# Nanobody variants against putative uridine kinase C227.14

The target was putative uridine kinase C227.14 from Schizosaccharomyces pombe.

Target sequence: MALQVDAPDVSSYDELYNRAVELLKHQQRVLIGLAGGPGSGKSTLCAILAKAWNERFGSEIVKIIPMDGFHYSLEELDRFDNPEKARALRGAEWTFDADLFYSLVRLMKKITDRELYAPSFDHAIGDPVVDDICVEPKNRILIFEGNYLLLNKPPWSDACKLYDIKAYLPVEHSVARARVAHRHLVSGLCATEEEAIERTDRNDMINLTFVEKNMVTPDIVLQQLRLKTVKTSSL

Starting nanobody (VHH) sequence: QWQLVESGGGLVQAGGSLRLSCTASGFTFHNYYMGWYRQTAGNEREWVAEITNGGMTFYADSVKGRFTISRDNAKNTVYLQMNSLKPEDTAVYYCAAIPSPSGDYDHWGQGTPVTVSS

In silico complex, binder last:
């Protein structure tokens, strides 16, 4: 059974909303860089907020751009000096195409009057899909979300200069570890709980620590999502 | 220092074809959208065509169906194939990386002139 996040009270995130709306009075587009380590629940939170804020506005004013689409493809990783290591450590900062990410952040900051495209990640295929996310002029709030959005290392740190709001979603290490290990089991990446925990400790928890130690100062530290203890029914 | 160099312009009869090229250096070409623009004397530069870094293409209504933008990332080159040319296509043609690699909008080369005679 997948570990679930409690449905957050959207009003707990009103500071982020209010800052974005205030900026929209003076500029066409607001970029939010929302970072959180593995297991923080950032993708779930962003989906909930986007739905709620878009309903409040009556249009798709918010568009989410996950960093996942900026993974190097498996074919690209196979061209690294040590392809076995690159595949094994996929999710580490250096396995993402940070230069492409920075280029597209600059593009979306600058061009607000026509359609622009960003890649997505297809979990069934396990690879990025080019030009899969359409950003339209009506999408005046862009939420970029991912592990390394606030990393104090070029070009990630150069992208930070372009975000109007830098937000961080914290997670306690024990919570992150449990969530990520469970996800590895449910997804079939790992066959046993012991294997899932070992992979989590060897990869994901190292990445979480790396983010925490190398992050620029956020503008807002968001309320941590809480781990639901059990959900016994399948979907 | 990054550069964009346009070529392939010239004089052509109405109904004819030309292929423009733009070679890039000094930046990671495949991470950028590329575009073609054109300008006639006394007028603002007009957007003509655009290609994403993933290869999706878009065209101004005035050229749709006649012009084709393409790119060759191995050669750092973007192309504009212009077919069924009309006298109103007469202009100086410019390419651009989108966004500019240095963030500077106004860094245009000399362009490549195209004249379409009736």
């Amino acid at each position: 059974m997948a570990l679930q996040v409690d449905a957050p009270d959207v009003s707990s995130y009103d500071e982020l909303y209010n800052r974005a709306v205030e900026l929209l009075k003076h500029q066409q587009r607001v970029l939010i860089g929302l970072a959180g380590g593995p297991g923080s629940g950032k993708s779930t939170l962003c989906a909930i907020l986007a739905k709620a804020w878009n309903e409040r506005f009556g249009s798709e004013i918010v568009k989410i751009i996950p960093m996942d689409g900026f993974h190097y493809s498996l074919e690209e990783l196979d061209r690294f000096d040590n392809p076995e290591k690159a595949r094994a450590l996929r999710g580490a900062e250096w396995t993402f195409d940070a230069d492409l990410f920075y280029s597209l952040v600059r593009l979306m900051k600058k061009i607000t009057d026509r359609e622009l495209y960003a890649p997505s990640f297809d979990h069934a295929i396990g690879d990025p899909v080019v030009d899969d996310i359409c950003v339209e002029p009506k999408n005046r709030i862009l939420i970029f979300e991912g592990n390394y959005l606030l990393l104090n290392k070029p070009p990630w740190s150069d992208a930070c200069k372009l975000y109007d709001i830098k937000a961080y979603l914290p997670v306690e290490h024990s919570v992150a570890r449990a969530r990520v290990a469970h996800r590895h089991l449910v997804s079939g990446l790992c066959a046993t709980e012991e294997e899932a925990i070992e992979r989590t400790d060897r990869n994901d928890m190292i990445n979480l620590t790396f983010v925490e130690k190398n992050m620029v100062t956020p503008d807002i530290v968001l309320q941590q999502l809480r781990l639901k203890t059990v959900k016994t029914s399948s979907l | 220092q990054w550069q964009l160099v346009e070529s392939g312009g010239g004089l052509v009869q109405a109904g004819g074809s030309l292929r423009l090229s733009c070679t890039a250096s000094g930046f990671t070409f495949h991470n950028y959208y590329m575009g073609w623009y054109r300008q006639t004397a006394g007028n603002e530069r007009e957007w003509v065509a655009e290609i994403t870094n993933g290869g999706m293409t878009f065209y101004a209504d005035s050229v749709k169906g006649r012009f084709t933008i393409s790119r060759d990332n191995a050669k750092n080159t973007v192309y504009l194939q212009m077919n069924s040319l009309k006298p109103e296509d007469t202009a100086v043609y410019y390419c651009a990386a989108i966004p500019s690699p240095s963030g500077d909008y106004d860094h245009w080369g000399q362009g490549t002139p195209v004249t379409v005679s009736s």

Every structure and binding outcome described here was predicted computationally, and none was measured.

## 1. G103Y

G103, in CDR3 of the binder, only grazed target R106. Following G103Y, the nanobody was predicted to bind about as strongly as before. The tyrosine packed against target Y102 and R106, which suggested that there was room for a large side chain here but little to gain by filling it. The starting design remained the parent, the sequence on which the next variant was built and against which it was judged.

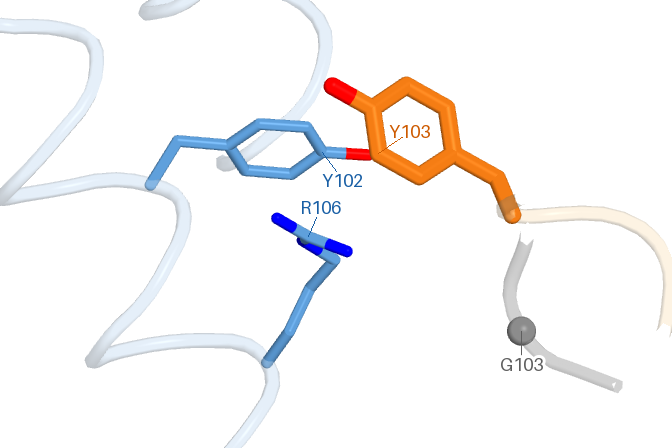
Binder mutation G103Y beside target Y102 and R106, with the old residue in gray, the new side chain in orange and the target residues in blue. In every panel, a dashed line is a polar contact in that particular model; only those that persist from model to model count as bonds in the text.

## 2. I98V

Binder I98, in CDR3, rested against L107 on a target helix. Once I98V was introduced, the modelled interaction weakened. The variant could not be placed on the target with confidence, so its contacts were unknown. Valine keeps the β-branch of isoleucine but is one carbon smaller, and it may have covered L107 less well. The parent kept I98.

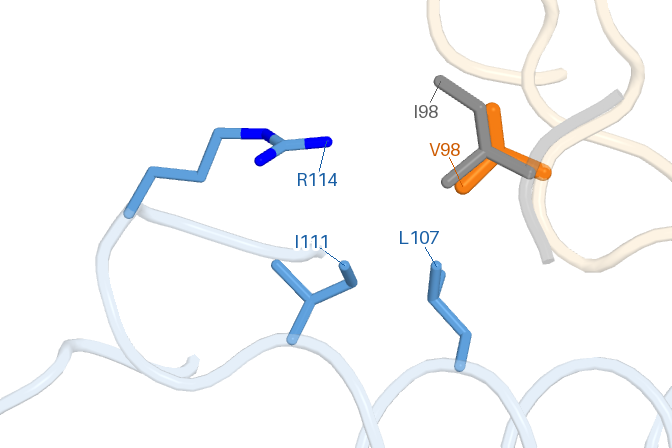
Binder mutation I98V, shown with target L107, I111 and R114.

## 3. G54F

G54, in the binder's CDR2, lay in marginal contact with target V130 and D131. G54F made predicted binding much weaker. No reliable binding pose emerged, leaving the cause open. A phenyl ring may have been too bulky so near the target loop, or CDR2 may have needed a backbone conformation that glycine adopts more easily than other residues. The mutation was dropped.

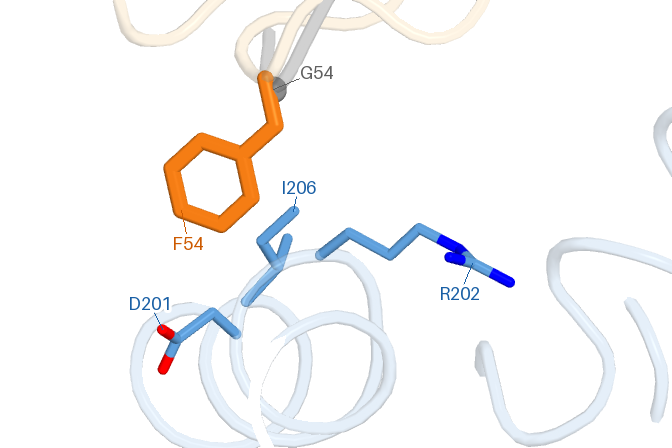
Binder mutation G54F, with the parent superimposed on the variant's pose and target D201, R202 and I206 drawn.

## 4. I98L

This variant placed leucine at CDR3 position 98, where the parent's isoleucine packed against target L107. Taken on its own, I98L appeared to favor binding in the prediction. L98 made only light contact with target L107 and R114, so closer packing did not explain the gain. Leucine branches farther from the backbone than either isoleucine or valine, and that shape may have better suited the conformation of CDR3. The I98L variant became the parent.

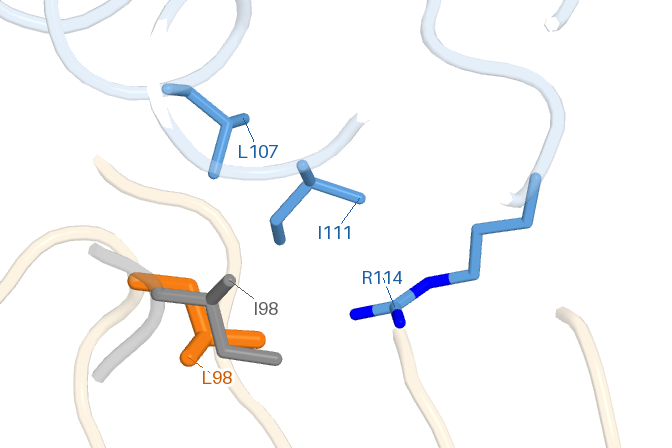
Binder mutation I98L, shown with target L107, I111 and R114.

## 5. H30N+Y32N

Both mutations lay in the binder's CDR1, where H30 had no consistent target contact and Y32 formed a hydrogen bond with target R106. By the model's reckoning, the H30N+Y32N variant was a weaker binder than the parent.

N30 likewise found no steady partner, while N32 lost the bond to R106 and merely brushed target S103. Elsewhere, binder Y33 lost its packing against target L104, although target R114 gained a hydrogen bond from binder Y37 and packing from binder W47 and E50. Asparagine was probably too short to stand in for tyrosine, but the effects of the two mutations could not be separated. Neither was retained.

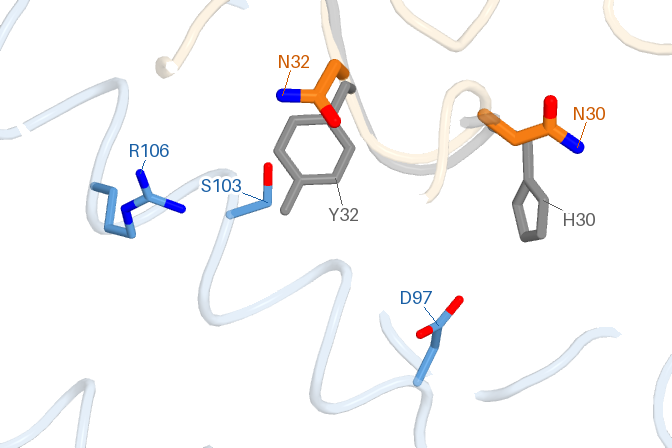
Binder mutations H30N+Y32N, shown with target D97, S103 and R106.

## 6. P99A

Binder P99, in CDR3, sat against S103, R106 and L107 along the target helix. Following P99A, the nanobody was predicted to bind far more weakly. The prediction gave no trustworthy arrangement of the complex. Proline offers a compact nonpolar ring and also restricts the backbone, so alanine may have both removed packing surface and loosened the loop. P99 stayed in the parent.

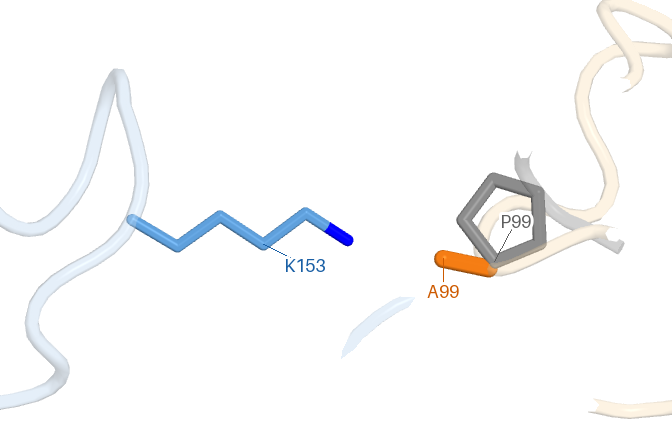
Binder mutation P99A, with the parent overlaid on the variant's pose and target K153 drawn.

## 7. N31I+G55Y

In the parent, N31 of CDR1 packed against target L100 and made a backbone hydrogen bond to target S103, while G55 of CDR2 just reached target D131. Once N31I+G55Y was introduced, the computed interaction persisted essentially unaltered.

I31 packed against target D99 and L100 without the bond to S103, and Y55 remained in only slight contact with D131. Binder G54 gained a backbone hydrogen bond to target D131 and binder Y105 came to rest on target K110, whereas binder Y33 lost its packing with target L104. These gains and losses may have offset one another. The parent was unchanged.

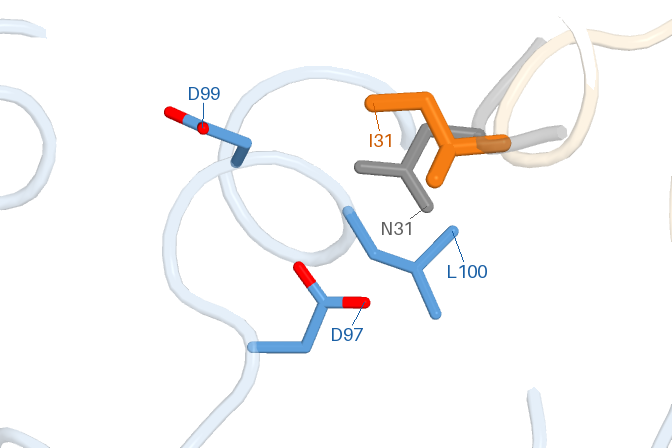
Binder mutation N31I, shown with target D97, D99 and L100.

## 8. N31Q+F58D

This variant altered binder N31, which contacted target L100 and S103, together with binder F58, a CDR2 residue lying against target Y117. N31Q+F58D made predicted binding stronger.

Q31 formed a hydrogen bond with D97 in a target loop. D58 gave up the packing on Y117 and only skimmed target R114 and E115, while binder W47 and E50 gained packing against R114. The extra methylene of glutamine plausibly brought its amide within reach of D97, and a smaller, acidic residue at position 58 may have helped R114 settle against the binder. Neither mutation was tested alone, so the gain belonged to the pair. Both joined I98L in the new parent.

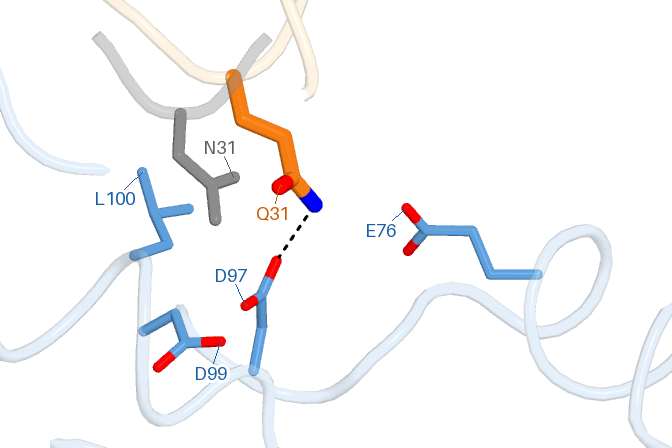
Binder mutation N31Q, shown with target E76, D97, D99 and L100.

## 9. G54Y

Tyrosine replaced G54 of CDR2, which in the parent still lightly touched target V130 and D131. Taken on its own, G54Y appeared to disfavor binding strongly in the model. As with phenylalanine, no dependable pose was obtained. The similar result for two aromatic residues in different parents pointed to a need for either the small size or the backbone freedom of glycine, and G54 was kept.

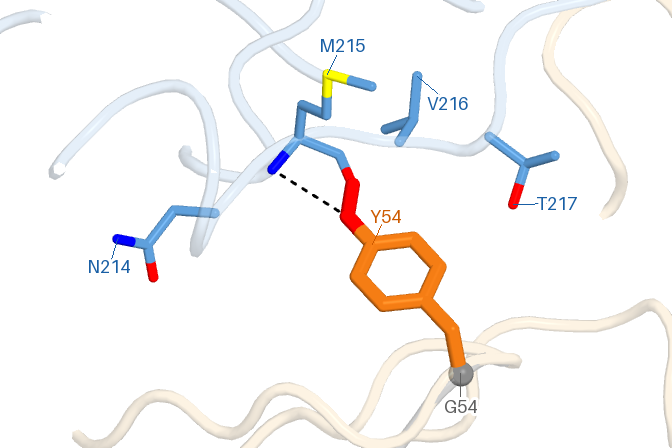
Binder mutation G54Y, with the parent superimposed on the variant's pose and target N214, M215, V216 and T217 drawn.

## 10. H30R+S100K

Binder H30, in CDR1, had no stable partner on the target, whereas binder S100, in CDR3, made a backbone hydrogen bond to target R106. By the model's reckoning, the H30R+S100K variant was a far weaker binder than the parent.

Its placement was too uncertain for contacts to be assigned. A lysine near R106 could have been repelled by the like charge or could have distorted the loop beside binder P99, although a contribution from H30R could not be excluded. Both mutations were discarded.

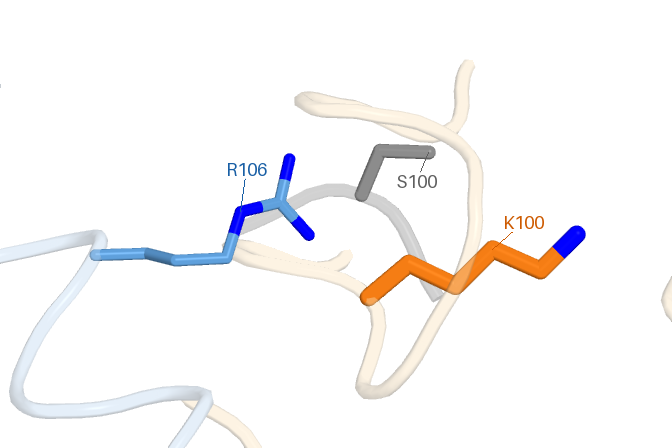
Binder mutation S100K, shown with target R106.

## 11. G103Q

Glutamine replaced G103 of CDR3, a residue in glancing contact with target R106. Following G103Q, the nanobody was expected to bind about as strongly as the parent.

Q103 formed a hydrogen bond with target Y102 and packed against both Y102 and R106. Binder Y37 gained a hydrogen bond to target R114 and binder L98 gained packing on target I111, but binder P99 no longer packed against target S103. As with tyrosine at this position, added contacts brought no clear benefit, perhaps because ordering a larger side chain cost about as much as it returned. The parent kept its glycine.

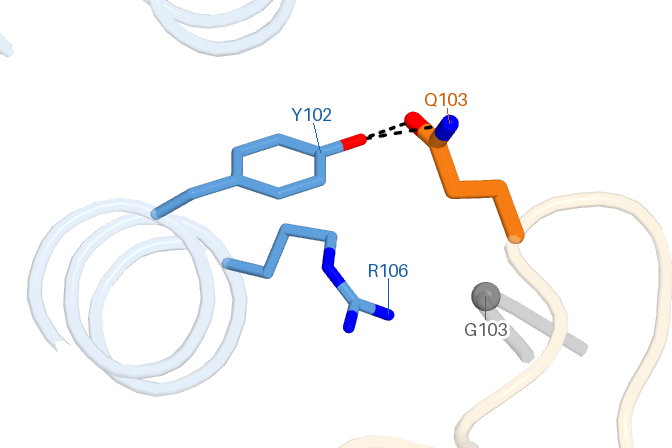
Binder mutation G103Q, shown with target Y102 and R106.

## 12. M56Y

Binder M56, in CDR2, lay across target Y117 and D131. Once M56Y was introduced, the predicted interaction weakened. Y56 preserved both packing contacts and added a backbone hydrogen bond to D131, but binder D58 now sat close to the similarly charged target E115. The rigid ring may have fitted less readily than flexible methionine, shifting CDR2 and bringing the two carboxylates together. M56 was retained.

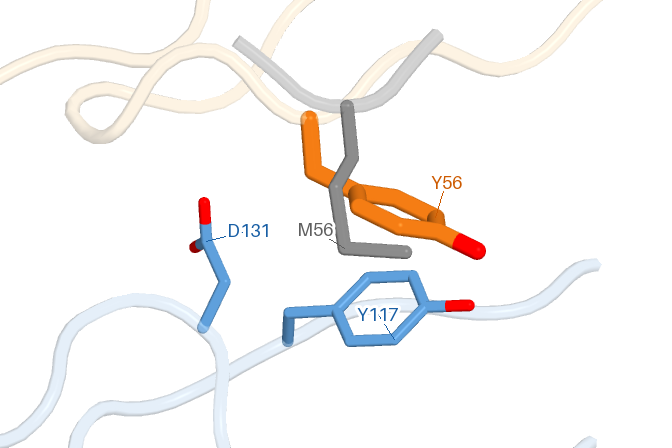
Binder mutation M56Y, shown with target Y117 and D131.

## 13. H30Q+Q31H

Of these neighboring CDR1 residues, H30 made no lasting target contact and Q31 was hydrogen-bonded to target D97. H30Q+Q31H made computed binding weaker. Q30 remained without a steady partner, and H31 kept a hydrogen bond to D97 while adding packing against target L100. The only loss seen elsewhere was the packing of binder T52 on target D131. The contacts offered no clear explanation, and neither mutation could be singled out. The parent was left as it was.

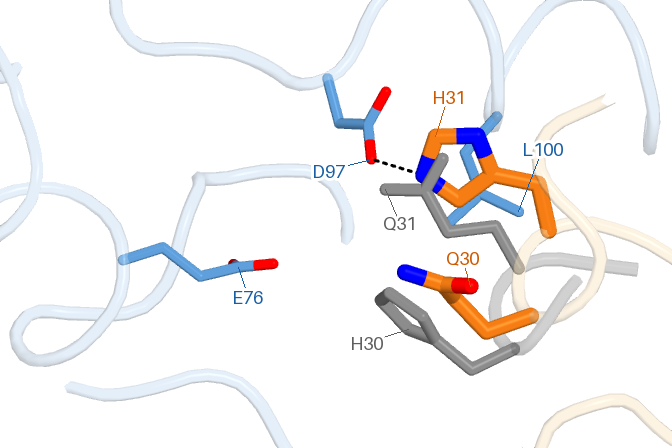
Binder mutations H30Q+Q31H, shown with target E76, D97 and L100.

## 14. E50Q

Binder E50, in CDR2, packed against target R114 and formed a salt bridge with it. Taken on its own, E50Q appeared to favor binding in the prediction.

Q50 maintained the packing, exchanged the salt bridge for a hydrogen bond to R114, and also bonded to the backbone of target E115. Unlike a carboxylate, an amide can donate as well as accept hydrogen bonds, and it is less costly to bury. Removing a negative charge near target E115 and binder D58 may also have helped. E50Q was carried forward.

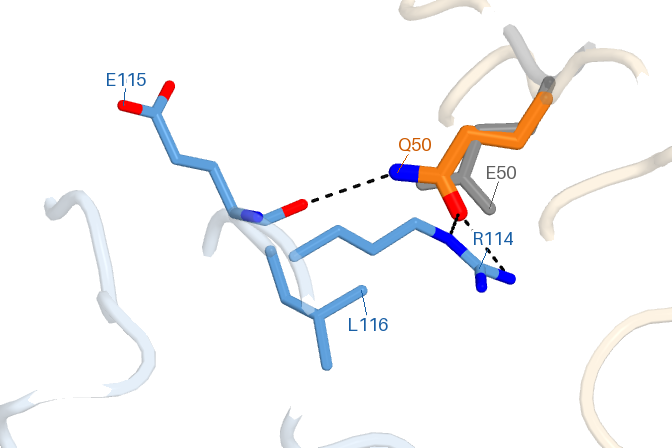
Binder mutation E50Q, shown with target R114, E115 and L116.

## The resulting design

The best design of the series carried N31Q+E50Q+F58D+I98L. It was predicted to bind far more strongly than the starting nanobody, and its interface was modelled with moderate confidence.

Final sequence: QWQLVESGGGLVQAGGSLRLSCTASGFTFHQYYMGWYRQTAGNEREWVAQITNGGMTDYADSVKGRFTISRDNAKNTVYLQMNSLKPEDTAVYYCAALPSPSGDYDHWGQGTPVTVSS

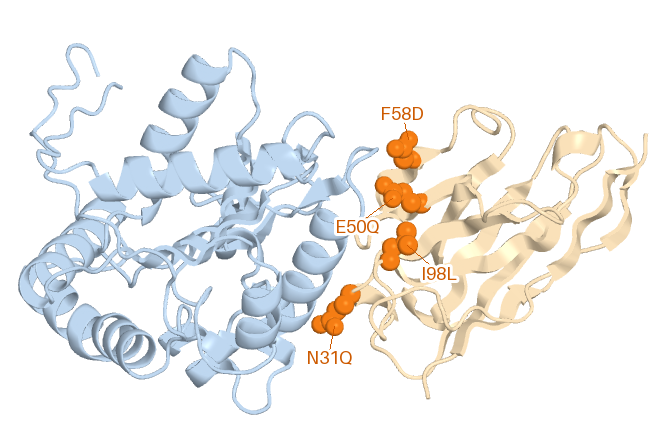
The whole final complex, with the target in pale blue, the binder in pale orange and the side chains that differ from the starting design as orange spheres.

## What the predictions favored

Along the target helix bearing S103, R106 and L107, the predictions favored a CDR3 with proline at binder position 99 for packing and S100 for a backbone hydrogen bond to R106. Binder Y105 rested on target K110. At binder position 98, leucine ranked above isoleucine and isoleucine above valine, even though leucine made little direct contact.

In CDR1, the aromatic Y33, which was never varied, packed against target L104, L107 and L116 and bonded to the backbone of target Y117. Glutamine at binder position 31 reached target D97 and was favored in combination with aspartate at binder position 58.

Around target R114 and E115, a neutral amide at binder position 50 was preferred to a salt-bridging glutamate, with framework W47 also packing on R114. Near target Y117 and D131, the favored binder offered a hydrogen bond from T52, flexible methionine rather than tyrosine at position 56, and glycine at position 54.

The predictions argued most strongly against aromatic residues at binder position 54, against P99A and against the positively charged pair H30R+S100K. The CDR1 pairs H30N+Y32N and H30Q+Q31H were also disfavored. Tyrosine or glutamine at binder position 103 was tolerated without benefit, so additional contacts alone were a poor guide to predicted binding.